The target is an SCP2 domain-containing protein from Halobacillus, represented by a sequence that may cover only one of its domains: METILEWMNSVNDRQDLLPLWKERPIVIFIQEEEKMVPLTVNSNEIKIDHDYEFHRQVHIEGNPQNIKKMLEGKVKLTDLHPHVVHVKGKLRDLLYVESLFFLAK

The binder is a nanobody (VHH), which starts from this sequence: EVQLLESGGGEVQPGGSLRLSCAASGFTISTNKMSWYRQAPGKQREWVSVILRRGKTGYAESVKGRFTISRDNAKNTLYLQMSSLRAEDTAVYYCAKLEDRPLYIELYWGQGTLVTVKP

This is the structural model for those sequences.
Amino acid sequence: METILEWMNSVNDRQDLLPLWKERPIVIFIQEEEKMVPLTVNSNEIKIDHDYEFHRQVHIEGNPQNIKKMLEGKVKLTDLHPHVVHVKGKLRDLLYVESLFFLAK
Amino acid sequence: EVQLLESGGGEVQPGGSLRLSCAASGFTISTNKMSWYRQAPGKQREWVSVILRRGKTGYAESVKGRFTISRDNAKNTLYLQMSSLRAEDTAVYYCAKLEDRPLYIELYWGQGTLVTVKP
Repeated sequence: METILEWMNSVNDRQDLLPLWKERPIVIFIQEEEKMVPLTVNSNEIKIDHDYEFHRQVHIEGNPQNIKKMLEGKVKLTDLHPHVVHVKGKLRDLLYVESLFFLAK
Repeated sequence: EVQLLESGGGEVQPGGSLRLSCAASGFTISTNKMSWYRQAPGKQREWVSVILRRGKTGYAESVKGRFTISRDNAKNTLYLQMSSLRAEDTAVYYCAKLEDRPLYIELYWGQGTLVTVKP
């Protein structure tokens, strides 16, 4: 949980990484066991958003330790074994979200 | 106590249809986010569909156009109408309540109902 909040702050400090105002928002669901954090990324911010839109969605599930490694940009999604972190979404959206993990430091 | 009781699973032929039901008790479905997930043999549980408090719905790409989530607030029951079923839809289907917390959503699951699409 704290790692997700720290990462959100890092993304919000990097306005150059946010989507253009014409792009539909992306909702990222980060699930650790029975807790799921819904994060909306739009042209202004990344935020926890309980009223998210579904047009562009990325689902990420893993245990807390592996989610932490992912968020800190220490490993690429392609370097993680599929049983470690499960991701679903359109390729273009997955690549964008991965870029946030590496660039928002 | 939150309870979710799925029913309506069974065996069907490819191209067939089923309607899953989820009877809810201990809370009111109309004031909560409700969702369907599924878990195929040997795979991780995956999101299928959601209905928000105001009735807006969302679907996974793999089921768009074939599955419809709905609810009957008078019966406090969630539905998943499945059509054009395929072998890859074979899974245990779970009803879920999505409870908003300040910083996350807490997930509550039913026991599941098995859907088998024959080859």

The site consists mainly of target strands and loops, including the stretches Gln31 to Pro38 and Ile48 to His59. The binder's CDR3 forms backbone hydrogen bonds with target Glu34 and Met36 and also reaches His50. CDR2 lies against target Tyr52 and Phe54, while the framework meets target Gln57, His59 and Lys88, among others. Residues are numbered sequentially along each chain, not by an antibody scheme. All structures are predictions, and every effect on binding is computed from them rather than measured. Each trial modifies the working design, the best so far, and is compared with it.

The first trial makes the replacement Leu107Ser in CDR3, where leucine rests against target Gln31 and Glu34. The modelled interaction gets weaker. Serine keeps the backbone hydrogen bond to Glu34 but loses both packing contacts, which suggests that the side chain contributes in its own right.

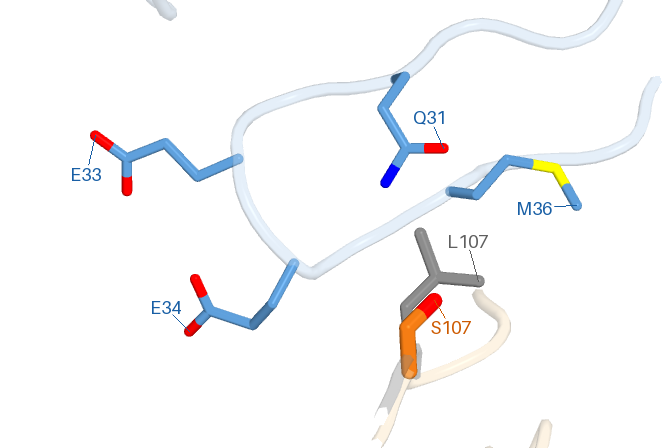
Leu107Ser is shown with the old side chain in gray, the new one in orange, and target Gln31, Glu33, Glu34 and Met36 in blue. These views use one predicted model apiece and draw its polar contacts as dashes; a bond that most other predictions lack is treated as absent in the text.

Asp100Ser alters a CDR3 aspartate that both hydrogen bonds to target His50 and packs against it. The result is a predicted loss. Serine retains only the hydrogen bond, so the bulk or charge of the carboxylate probably matters beside the imidazole ring.

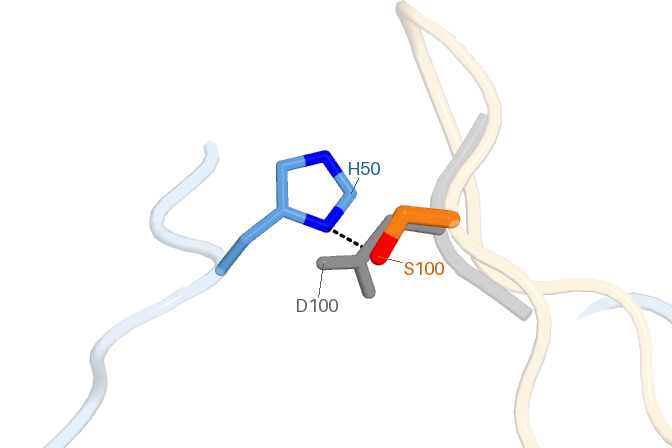
Asp100Ser is shown beside target His50.

Thr57Val/Tyr59Leu changes two CDR2 residues: the threonine grazes target Phe54, and the tyrosine's backbone bonds to target Gln57. The pair is predicted to be tolerated, but is not carried forward. Both contacts persist, as is reasonable for a marginal touch and a main-chain bond.

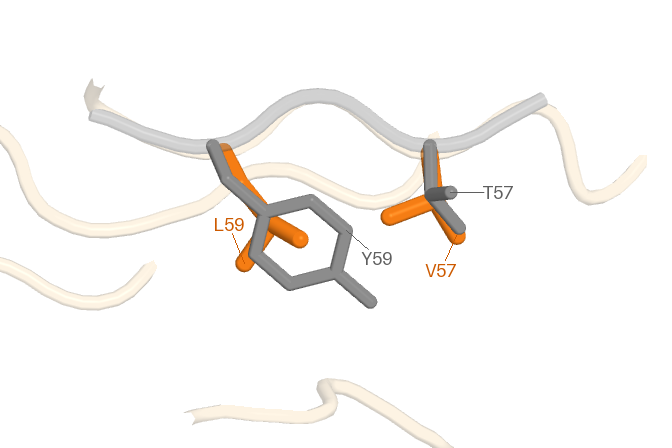
Thr57Val/Tyr59Leu is shown with no target residue near enough to draw.

Leu52Pro replaces a CDR2 leucine lying against the rings of target Tyr52 and Phe54. This variant ranks lower. Proline makes no lasting contact, and binder Lys56 also leaves Phe54. Its short ring probably cannot cover the aromatic surface and may constrain the backbone.

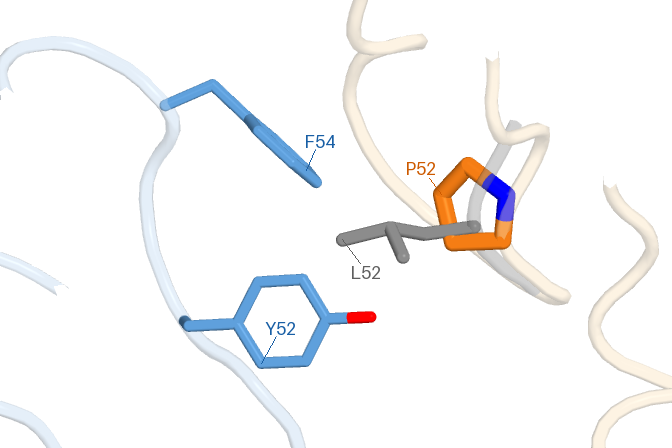
Leu52Pro appears with target Tyr52 and Phe54.

Asp100Glu lengthens the acidic side chain that bonds and packs with target His50. The change is predicted to be damaging. Glutamate still touches the histidine, as binder Ile105 now does, but the hydrogen bond disappears. Charge alone seems insufficient without the appropriate reach.

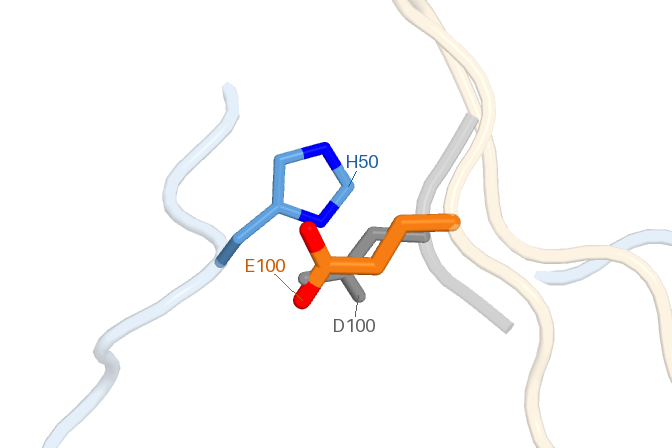
Asp100Glu is drawn next to target His50.

Leu107Tyr puts an aromatic ring in place of the leucine that contacts target Gln31 and Glu34. A large predicted loss follows. Tyrosine keeps Gln31 and the backbone bond, but its packing shifts from Glu34 to target Met36, possibly because the long, rigid side chain fits the space poorly.

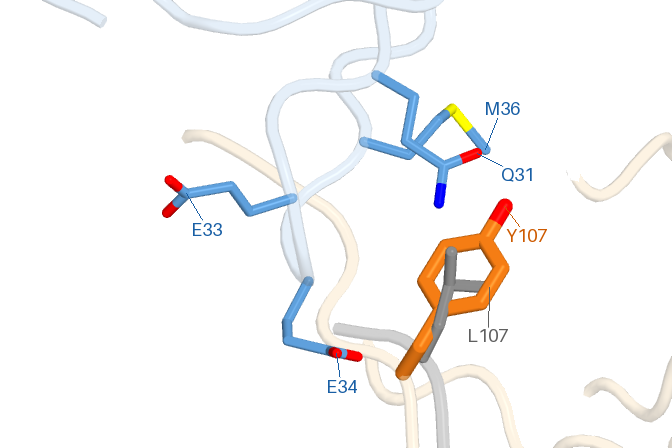
Leu107Tyr is shown among target Gln31, Glu33, Glu34 and Met36.

Glu106Gln/Leu107Ile changes the same leucine together with its neighbour, a glutamate that only brushes target Glu34. The modelled interaction gets stronger, and this becomes the working design. Gln106 hydrogen bonds to the backbone of Glu34, Ile107 preserves the leucine's contacts, and binder Arg54 gains a salt bridge to target Asp51. Exchanging an acid for a neutral hydrogen bond donor near Glu34 plausibly helps, although the two replacements cannot be credited separately.

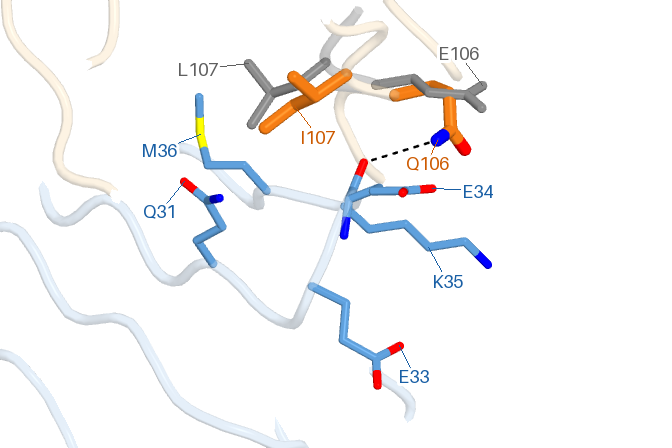
Glu106Gln/Leu107Ile appears with target Gln31 and Glu33 to Met36.

Arg101Thr acts on a CDR3 residue whose backbone bonds to target His50. The variant is a poorer predicted binder. That bond survives, but binder Arg54 loses its salt bridge and binder Leu103 parts from target Ile48. The arginine may therefore support the interface indirectly, through the conformation of the loop.

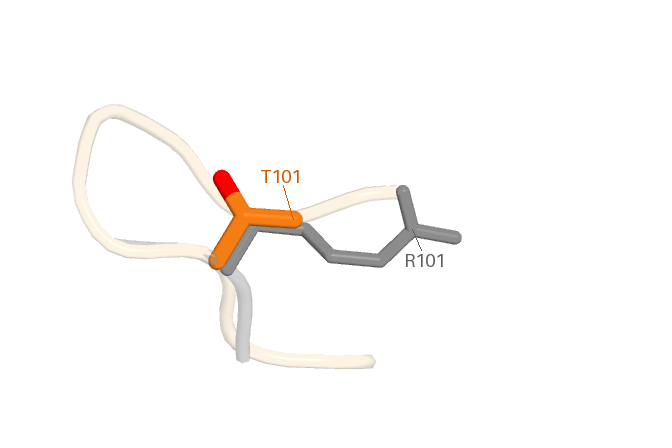
Arg101Thr is shown without target residues, none being close enough.

Val50Tyr/Leu52Asn alters the CDR2 valine touching target Phe54 and the leucine touching target Tyr52 and Phe54. The combination ranks lower. The new tyrosine reaches both rings, but asparagine has no stable contact and binder Lys56 comes away from Phe54. Losing the hydrophobic side chain at binder position 52 may outweigh the added ring, though either replacement could be responsible.

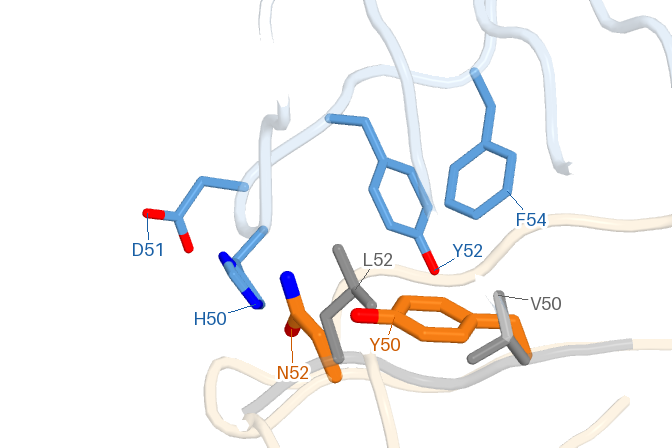
Val50Tyr/Leu52Asn is drawn with target His50, Asp51, Tyr52 and Phe54.

Asp100Thr introduces a neutral, branched residue where aspartate bonds to and leans on target His50. The modelled interaction gets much weaker. Threonine keeps the packing without the hydrogen bond. Of the residues tried here, only aspartate supplies both, which probably underlies its advantage, but the contacts do not explain why threonine costs so much.

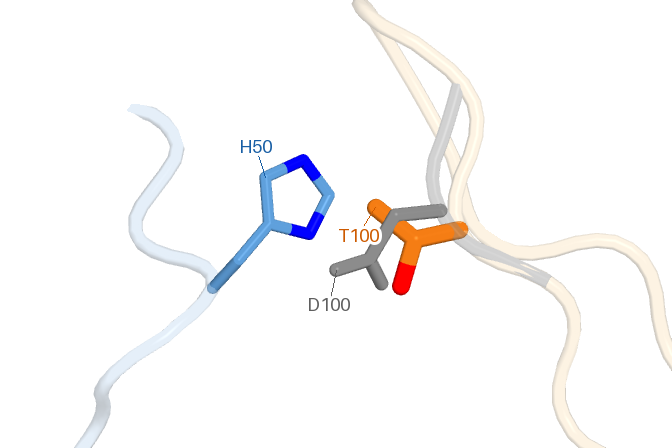
Asp100Thr appears beside target His50.

Leu52Met exchanges the leucine on target Tyr52 and Phe54 for a longer, unbranched residue. This brings a predicted gain and enters the working design. Methionine holds both rings and extends to target Asp51. Its flexible, nonpolar chain probably follows this surface more closely than leucine, whereas proline and asparagine fail to engage it.

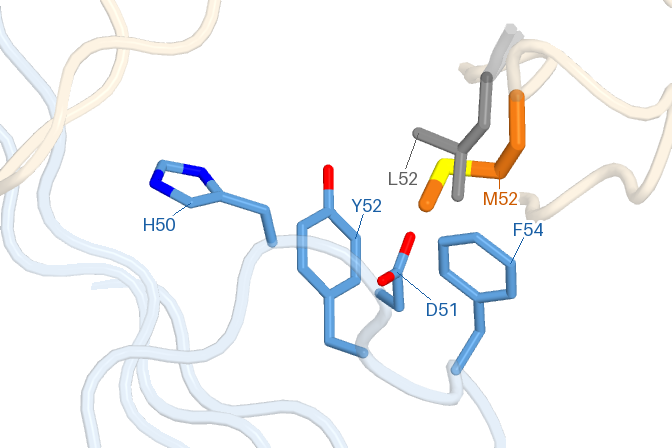
Leu52Met is shown with target His50, Asp51, Tyr52 and Phe54.

Leu98Trp/Ile107Tyr enlarges two CDR3 residues, a leucine in faint contact with target Tyr52 and the isoleucine against target Gln31 and Glu34. Together they are predicted to be damaging. Tryptophan nevertheless reaches target Phe29, Met36 and Tyr52, while tyrosine adds a hydrogen bond to Gln31 and contact with target Lys35. Further polar contacts form elsewhere, but binder Met52 loses target Asp51 and binder Lys56 loses target Phe54. The large rings may gain their contacts at the expense of the overall fit.

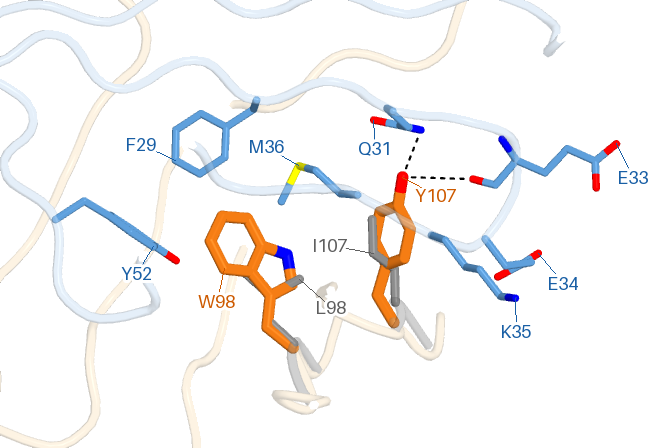
Leu98Trp/Ile107Tyr appears among target Phe29, Gln31, Glu33 to Met36, and Tyr52.

Val50Gln places a longer, polar side chain where valine meets target Phe54. The variant is a better predicted binder and becomes the working design. Glutamine lies against Phe54 and target Tyr52 and hydrogen bonds to the latter, which binder Lys33 and Ile105 now also touch. Its reach and amide group seem to suit tyrosine, a ring with a polar edge, enough to offset the packing lost by binder Gln44 and Lys56.

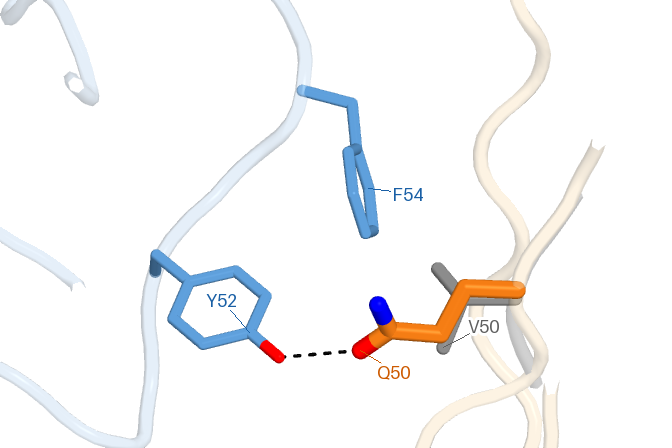
Val50Gln is drawn with target Tyr52 and Phe54.

Gly58Leu adds a side chain to a CDR2 glycine that scarcely meets target Phe54. The design ranks far lower. Leucine contacts Phe54, but binder Gln50 and Met52 both lose that ring, and Met52 also loses target Asp51. The added bulk appears to displace more useful packing.

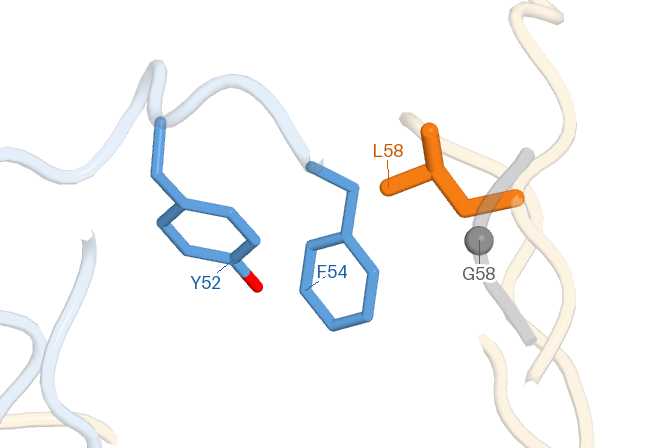
Gly58Leu is shown near target Tyr52 and Phe54.

Gly58Phe puts a ring at the same position on the fringe of target Phe54. The outcome is a predicted loss. The two phenylalanines touch, while binder Met52 separates from target Asp51 and Phe54, and the backbone bond from binder Tyr59 to target Gln57 breaks. Crowding is again the likely cause.

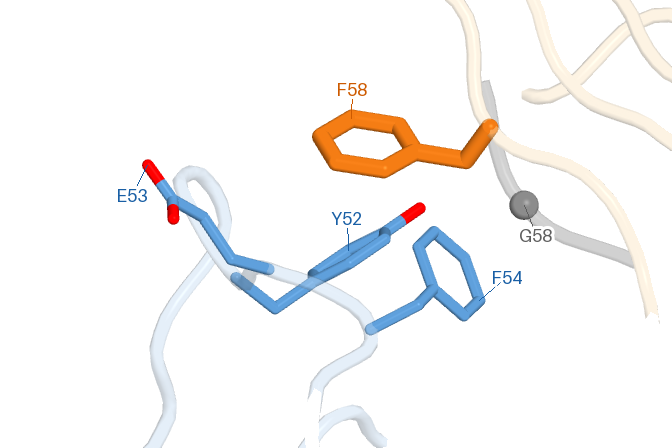
Gly58Phe appears with target Tyr52, Glu53 and Phe54.

Gln106Tyr replaces the glutamine bonded to the backbone of target Glu34. Predicted binding is essentially unchanged, and the working design keeps glutamine. Tyrosine trades the hydrogen bond for packing against Glu34, and binder Gln44 regains target His86, so the changes may roughly balance.

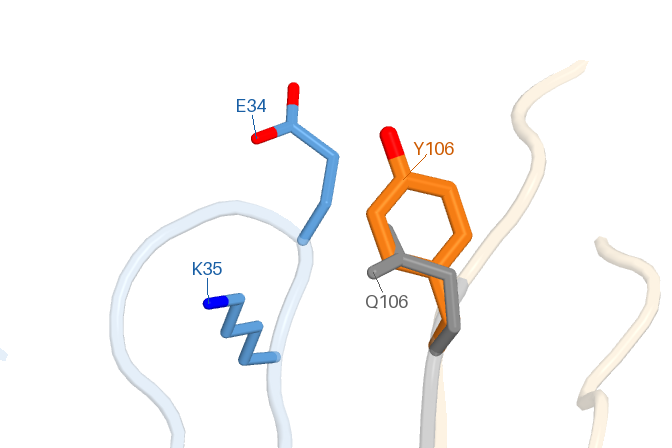
Gln106Tyr is drawn beside target Glu34 and Lys35.

Tyr59Asp introduces a charge at the residue whose main chain bonds to target Gln57. The variant ranks about the same and is not adopted. The bond remains with aspartate, as it does with leucine, suggesting that the identity of this side chain matters little.

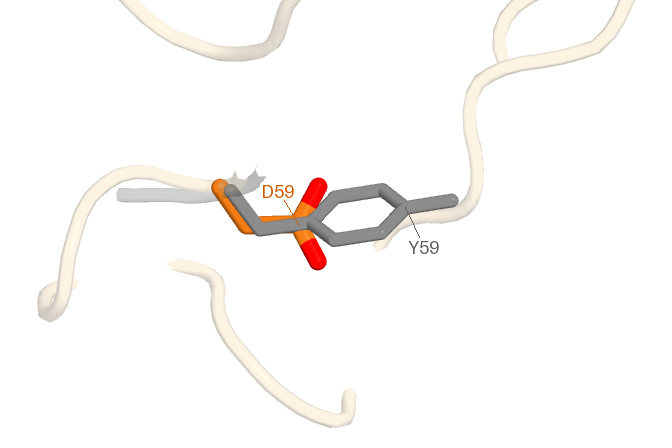
Tyr59Asp is shown with no target residue within drawing distance.

Ile107His substitutes a polar ring for the isoleucine resting on target Gln31 and Glu34. The modelled interaction weakens. Histidine keeps the backbone bond but gives up both packing partners for target Met36. Taken with the serine and tyrosine variants, this points to a preference for a medium-sized aliphatic residue.

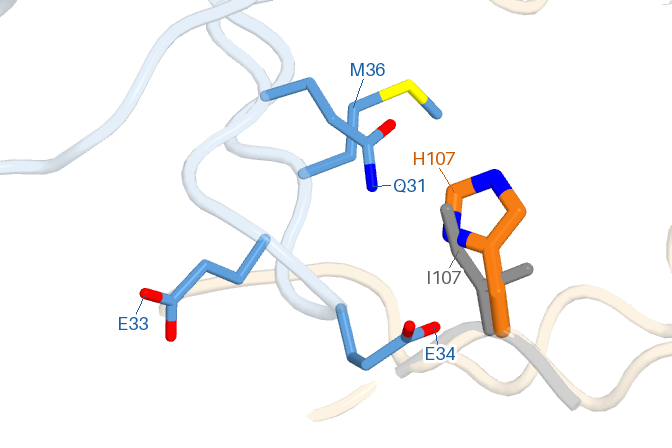
Ile107His appears among target Gln31, Glu33, Glu34 and Met36.

Gln50Val/Gly58Asp removes the glutamine engaging target Tyr52 and Phe54 and puts an acid in place of the glycine at the edge of Phe54. The result is a poorer predicted binder. Aspartate touches Phe54 and bonds to target Gln57, but valine hardly reaches Tyr52, and binder Trp47 loses both Phe54 and Gln57. Earlier trials at these positions suggest that both replacements may contribute.

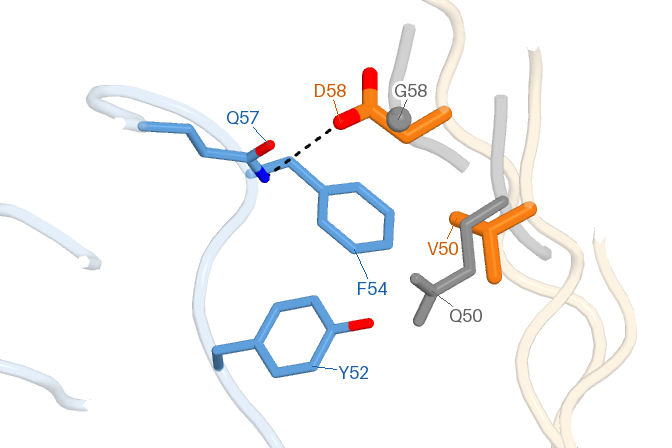
Gln50Val/Gly58Asp is shown with target Tyr52, Phe54 and Gln57.

The best design overall carries Val50Gln/Leu52Met/Glu106Gln/Leu107Ile. It is a far better predicted binder than the starting nanobody, with a confidently modelled interface, and has this sequence: EVQLLESGGGEVQPGGSLRLSCAASGFTISTNKMSWYRQAPGKQREWVSQIMRRGKTGYAESVKGRFTISRDNAKNTLYLQMSSLRAEDTAVYYCAKLEDRPLYIQIYWGQGTLVTVKP

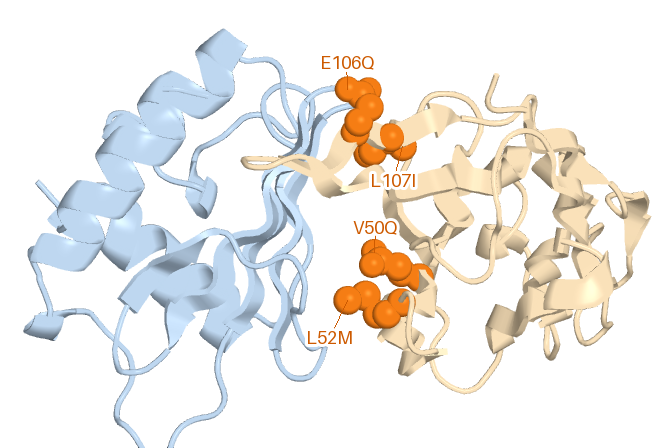
The whole final complex is shown with the target in pale blue, the binder in pale orange and the side chains that differ from the start as orange spheres.

The predictions favor a binder that covers target Tyr52 and Phe54 with flexible side chains: glutamine at binder position 50, able both to pack and to hydrogen bond, and methionine at 52. Binder Gly58 appears to leave them room. At target His50 they favor binder Asp100, alongside hydrogen bonds from Lys33 and the backbone of Arg101, whose arginine is preferred to threonine. Along target Gln31 to Met36, they favor backbone pairing through binder positions 105 and 107, a branched aliphatic residue at 107 and, less certainly, a neutral one such as glutamine or tyrosine at 106. In the binder framework, Trp47 adds packing and Glu46 a salt bridge to target Lys88, although neither is varied here.

Binder position 59 tolerates quite different side chains. The predictions argue against adding a side chain at 58, placing serine or a ring at 107, using proline or probably a short polar residue at 52, and replacing Asp100 even with glutamate. Across this site, they tend to favor new contacts that leave the central packing and hydrogen bonds in place.